A minibinder against a Holliday junction resolvase

We start with a 65-residue minibinder of three helices, which lies against its target mainly through the first two. The target is a Holliday junction resolvase from Caudoviricetes. All structures and outcomes here come from computer prediction, with no experimental check.

Target sequence: MADAKSELYEIERLGATPVKNSGRGFHKGDAILRTDEDDPETGYFTVDVKEYATSFGVSIKTWTKLQSDAKANSTEPMFKICLGDDEDTRIRVVAMSEKVFLDMWEVYKCQMNT

Starting design: VTKKEVKQMYKSAMSLMNKREILMFMAGVVATKSRAERKGLSEQEVLEAMYAFAEKEFKKARAKQ

This is the structural model for those sequences.
Amino acid sequence: MADAKSELYEIERLGATPVKNSGRGFHKGDAILRTDEDDPETGYFTVDVKEYATSFGVSIKTWTKLQSDAKANSTEPMFKICLGDDEDTRIRVVAMSEKVFLDMWEVYKCQMNT
Amino acid sequence: VTKKEVKQMYKSAMSLMNKREILMFMAGVVATKSRAERKGLSEQEVLEAMYAFAEKEFKKARAKQ
């Protein structure tokens, strides 16, 4: 597991806001990705940053925990998965629910169908 | 507001945005839908909320031009 500085870098690289008083404030999880950075009540994703050398498995247990945290924040769950030791060359992927992805895709498709 | 009008507003707003802004816009539309549905709003009211969000973002993006 990476140190706190690496996690903060990955949070900031995503454009999310760190949850500073994790477990003690109104928000759960590592970070919140907001639709309006100036309005803390417009958060959409609760982000859990996972940093490993080679792999991370999305499991029922880990997803359900994140889903619970996201629900407490009135948001959707998201993993940010970073694989590899080198900050510059690591693989970075995002995992979200299929429903959320498909809903976003339907909005995106509006650009194509004139 | 009709579904067609909402889709046209999405298109108009996204036409003024870069890739990252489009991603956040899509997330904002879905968040708006989810929050409205959790409040028990009707299908028409949900459509109107999504339109209002998209129009707000369109105007914001247009002002940056």

The binder's first helix rests K7, Y10, K11 and M14 against a target helix carrying V107, Y108, C110 and Q111. Its second helix covers the target's M104 and V107 and reaches strand residues L33 and Y44, while the binder's R20 hydrogen-bonds to the backbone of target L14. Swaps always refer to the binder, and each set is made on the best design so far.

We begin with Y10W/A31L/K33L/K60R. Y10 lies against the target's V107 and C110, A31 meets its Y44, K33 grazes its D103, and K60 has no regular partner. This design ranks far worse than the start and cannot be placed reliably on the target. Larger side chains at 10 and 31 may crowd the interface, though no swap can be singled out.

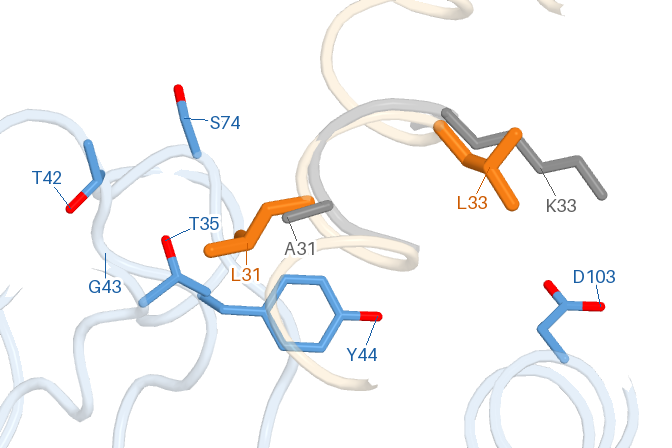
A31L and K33L laid onto the earlier pose near target Y44 and D103, with old side chains gray, new ones orange and target residues blue. Here and below, any dashes link polar atoms that lie close in one sampled model; the discussion ignores those that don't recur across predictions.

Next, I22Y/A27W changes the residues touching the target's Y108 and Y44, respectively. Predicted affinity is much lower, and the binding position becomes uncertain. Perhaps one or both aromatic rings need more room than there is.

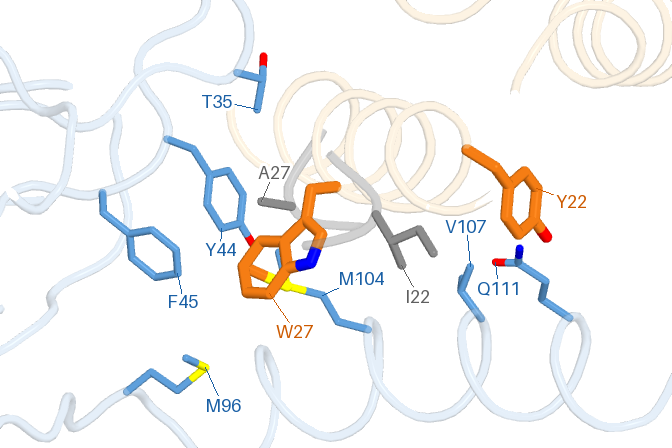
A27W and I22Y with target Y44, F45 and M104.

In E5Q/Q8E/A27I/M50K, only A27 has a steady partner, the target's Y44. The design is a better predicted binder and becomes the best design so far. Isoleucine reaches target T35, Y44, F45 and M104, while the other swapped positions still lack lasting contacts. Filling a largely hydrophobic hollow is the likely gain, although that swap is not isolated.

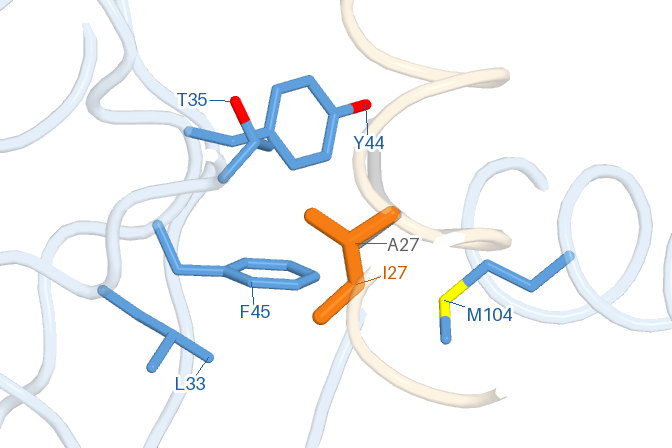
A27I with target T35, Y44, F45 and M104.

I27M/A63K replaces that isoleucine, along with a third-helix alanine that has no partner. The ranking is essentially unchanged, so we keep isoleucine. Methionine retains target Y44, F45 and M104 and trades T35 for L33, suggesting that either side chain can fill the space.

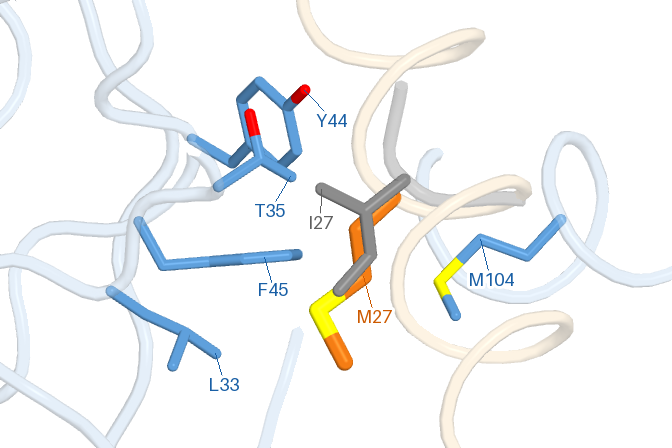
I27M with target L33, Y44, F45 and M104.

Now take R20L/I22L/M24Y/A31M. R20 bonds to the target's L14 backbone, I22 touches its Y108, M24 brushes its R34, and A31 meets its Y44. We get a much poorer predicted binder, with no dependable placement. Leucine cannot make arginine's hydrogen bond, and methionine at 31 may be too large, but these remain guesses.

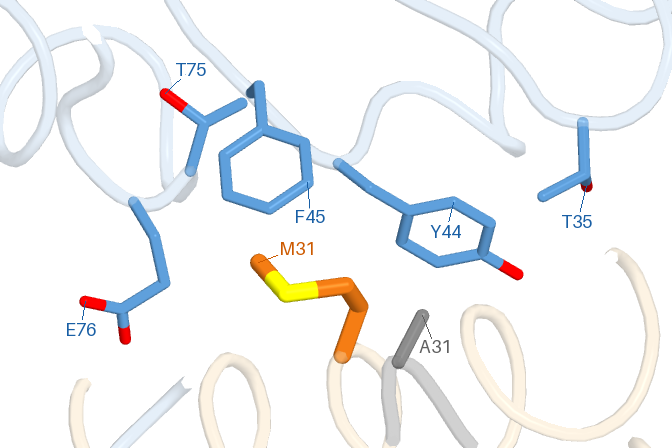
A31M with target T35, Y44 and E76.

Y10F/M24I/I27Q/R38N alters Y10 against the target's V107 and C110, I27 in the hollow, and M24 and R38, which skim target R34 and S74. It is predicted to bind far more weakly. Phenylalanine keeps tyrosine's partners, but glutamine makes only glancing contacts, and R20 loses its backbone bond. A polar amide probably suits the greasy hollow poorly.

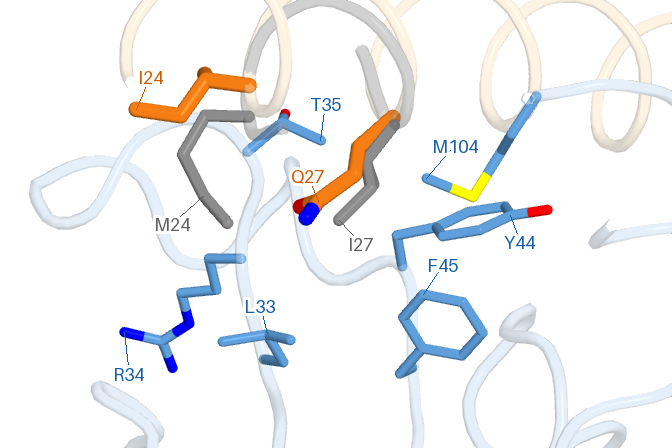
I27Q and M24I with target L33, T35, Y44 and M104.

With I27M/R38E, we change the isoleucine in the hollow and the arginine skimming target S74. Predicted affinity is higher, making this the best design so far. M27 touches target L33, T35, Y44, F45 and M104, and the binder's R20 adds a bond to the target's G15 backbone and a salt bridge to its E37. Since methionine made no difference alongside A63K, the charge reversal may matter, though E38 has no fixed partner here.

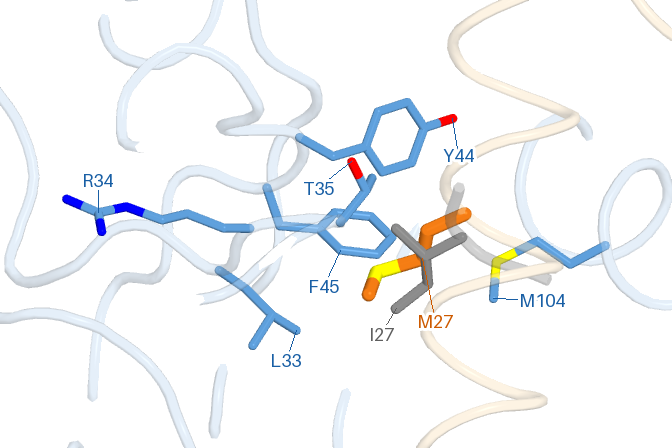
I27M with target L33, T35, Y44, F45 and M104.

Y10D/M14L changes two residues that share the target's V107 and C110, with M14 also reaching its Y108 and Q111. The design ranks much worse and finds no convincing position. Putting a charged aspartate where a ring covered nonpolar surface is a plausible cause.

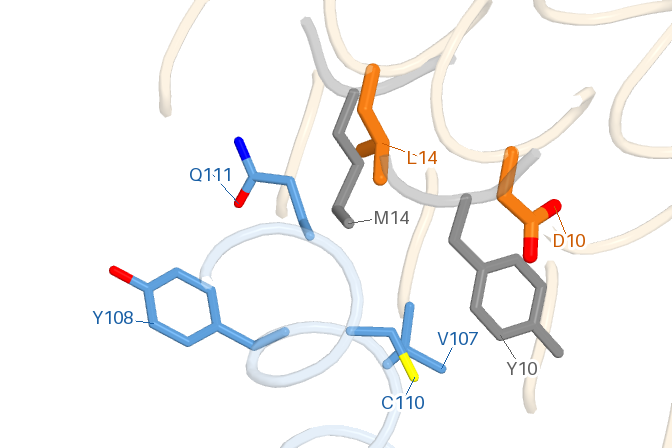
M14L and Y10D with target V107, Y108, C110 and Q111.

In G28N/R35L, the glycine lightly touches target T35 and the arginine has no consistent contact. This is expected to be a far weaker binder, and its placement is unresolved. Asparagine may not fit where glycine did, but the contacts say little about the arginine's part.

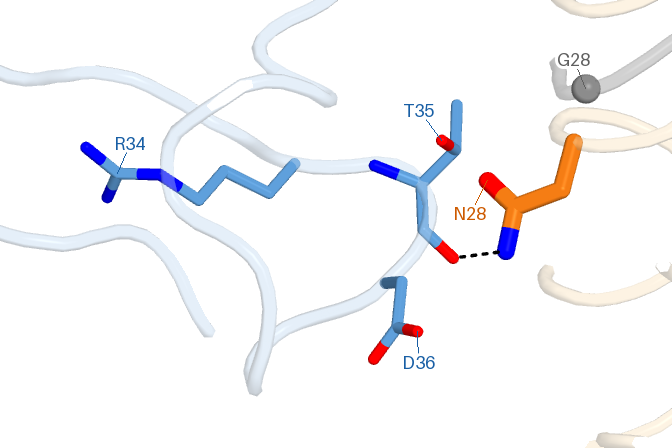
G28N with target R34, T35 and D36.

Y10S/M14F/R20L/I22P changes the pair over the target's V107 and C110, the arginine bonded to its L14, G15 and E37, and the isoleucine on its Y108. Predicted affinity falls sharply, with no clear binding position. Serine gives up ring surface, leucine gives up polar bonds, and proline can disturb a helix, so several causes are possible.

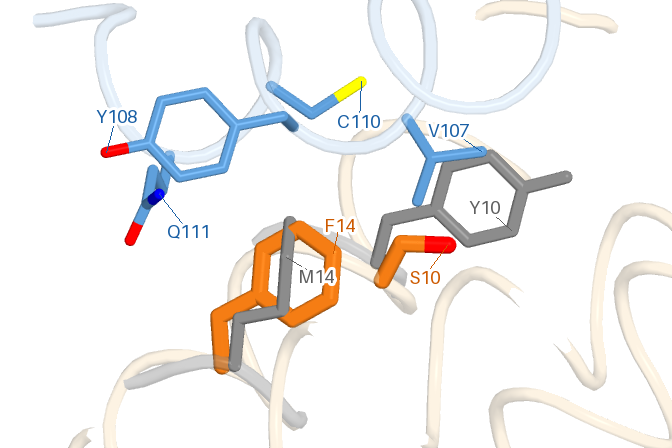
M14F and Y10S laid onto the earlier pose by target V107, Y108, C110 and Q111.

Next comes G28V/V30K, where G28 brushes target T35 and V30 sits against target Y44, D103 and M104. It ranks far worse and cannot be docked with confidence. Lysine may bury a charge, and valine may crowd the glycine's site.

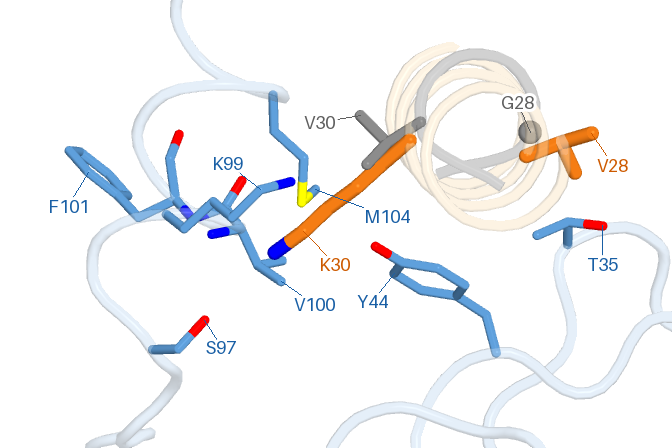
V30K and G28V laid onto the earlier pose by target T35, Y44, V100 and M104.

K33R/R35E replaces a lysine that forms a salt bridge with the target's D103, close to its like-charged K99, and the arginine without a steady partner. The result is a much poorer predicted binder. R33 keeps the bridge, but the binder shifts, and its K11, M14 and R20 lose target N113, Y108 and L14, respectively, despite new salt bridges elsewhere. Glutamate at 35 might be repelled by nearby acidic target residues.

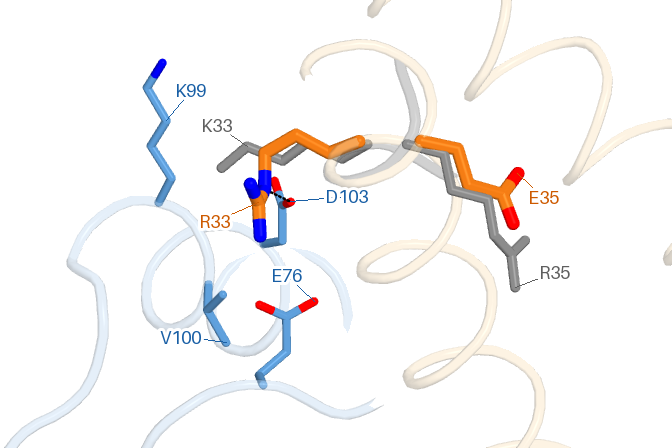
K33R and R35E with target E76, K99 and D103, the old binder laid onto the new pose.

R35A/K60V removes that same arginine and a lysine grazing target D36. Much weaker binding is predicted, and no reliable placement emerges. Such sparse contacts do not explain the drop, although every design replacing R35 up to now has fared badly.

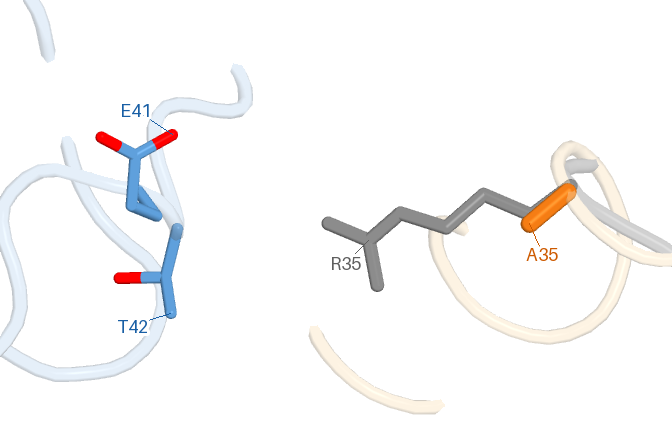
R35A laid onto the earlier pose near target E41 and T42.

Consider K11M/R20D/M24Y/M26F. K11 touches the target's C110 and bonds to its N113 backbone, and R20 holds its L14, G15 and E37. M24 lies along target T35 to E37, and M26 covers target M104, V107 and Y108. This design ranks far worse, with its position left in doubt. Lost backbone bonds and two stiff rings replacing flexible methionines could all contribute.

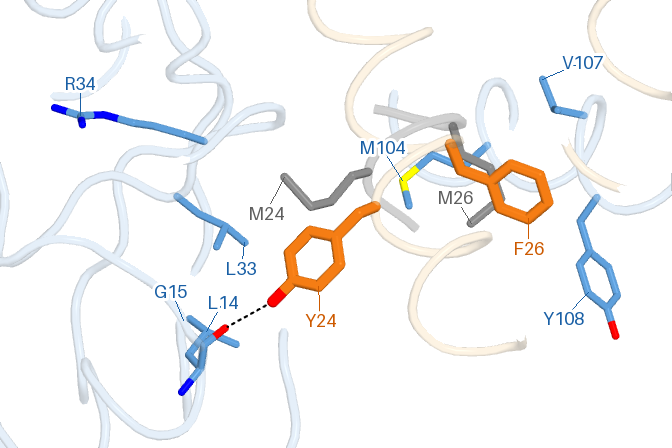
M24Y and M26F with target L33, R34, M104, V107 and Y108.

M27L/V30Y changes the methionine in the hollow and the valine against target Y44, D103 and M104. Predicted affinity is far lower. Leucine no longer reaches target L33 or T35, while tyrosine hydrogen-bonds to target E76 but leaves Y44 and M104. The new bond apparently cannot make up for the thinner hydrophobic packing.

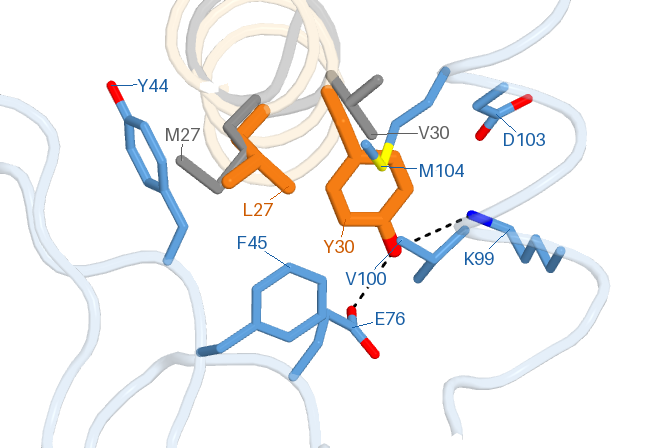
M27L and V30Y with target Y44, F45, E76 and M104.

In K7R/R62E, the lysine touches target C110 and the arginine has no regular contact. This design is expected to be a stronger binder and is now the best design so far. R7 keeps the same partner and E62 finds none, while the binder's M24 moves from target D36 and E37 toward L33, R34 and Y44. That repacking may help, but the contacts at the swapped positions do not explain the gain.

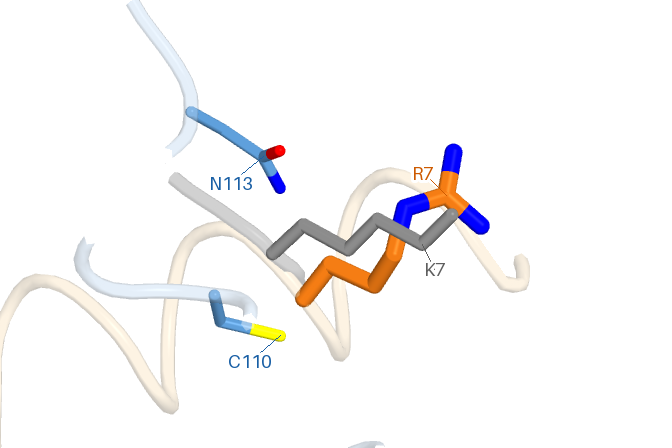
K7R with target C110 and N113.

R7E/M14Q changes the arginine on target C110 and the methionine on target V107, Y108 and Q111. It is predicted to bind much more weakly. E7 still touches the cysteine, and Q14 bonds to the target's V107 backbone but gives up its Y108 and Q111. Lost nonpolar coverage is a likely contributor.

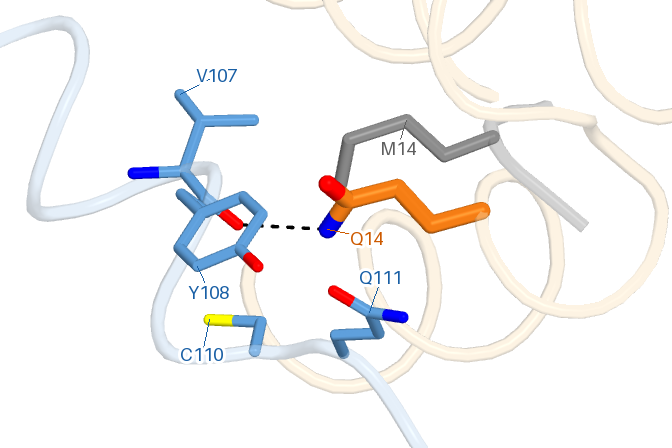
M14Q with target V107, Y108, C110 and Q111.

Y10F/R35T revisits the tyrosine on target V107 and C110, and R35, which now hydrogen-bonds to the backbones of target E41, G43 and S74. The design ranks much worse. Phenylalanine again keeps its partners, whereas threonine holds on to nothing. Arginine's reach and hydrogen bonding probably matter, which would fit the earlier swaps at 35, though the missing tyrosine hydroxyl may count too.

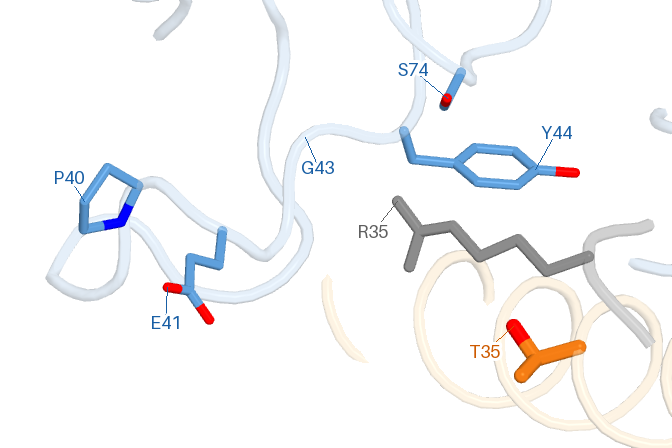
R35T with target E41, G43 and S74.

Y10K/S34D changes the same tyrosine and a serine hydrogen-bonded to target E76. It is a far poorer predicted binder, without a trustworthy placement. Aspartate would plausibly repel that glutamate, and lysine brings charge to a nonpolar patch.

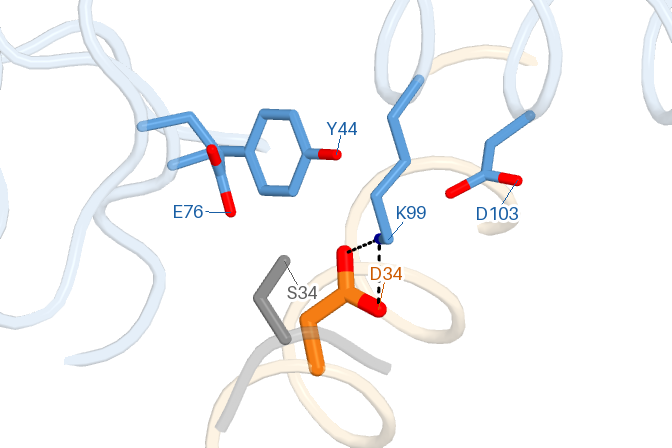
S34D with target E76, K99 and D103.

The best design overall is therefore the one from K7R/R62E. It carries E5Q/K7R/Q8E/A27M/R38E/M50K/R62E and ranks far better than the start, with a confidently predicted interface in which its E38 forms a salt bridge with target K71.

Final design: VTKKQVREMYKSAMSLMNKREILMFMMGVVATKSRAEEKGLSEQEVLEAKYAFAEKEFKKAEAKQ

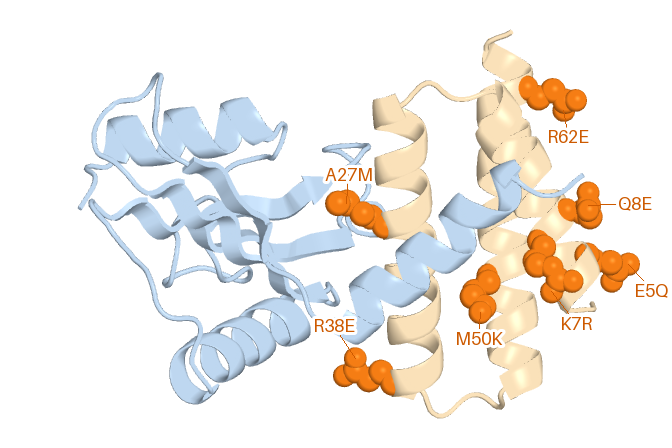
The final complex, target pale blue and binder pale orange, with side chains that differ from the start as orange spheres.

So what does this target want? The predictions favor hydrophobic cover over its M104, V107, Y108 and C110, supplied by the binder's Y10, M14, I22, F25, M26, V29 and V30. They favor methionine or isoleucine at binder position 27, in the hollow by target Y44 and F45, with small residues nearby at 28 and 31. Around that core, they favor the binder's R20 and R35 for bonding to target backbone, K33 for target D103, and S34 for target E76.

Because the swaps came in groups, the cautions are inferences. The predictions argue against polar or charged replacements at binder positions 10, 14, 27 and 30, bulky rings along the second helix, and an acid at 34. They also argue for leaving Y10, R20 and R35 alone, since every design that replaces one of them ranks far worse.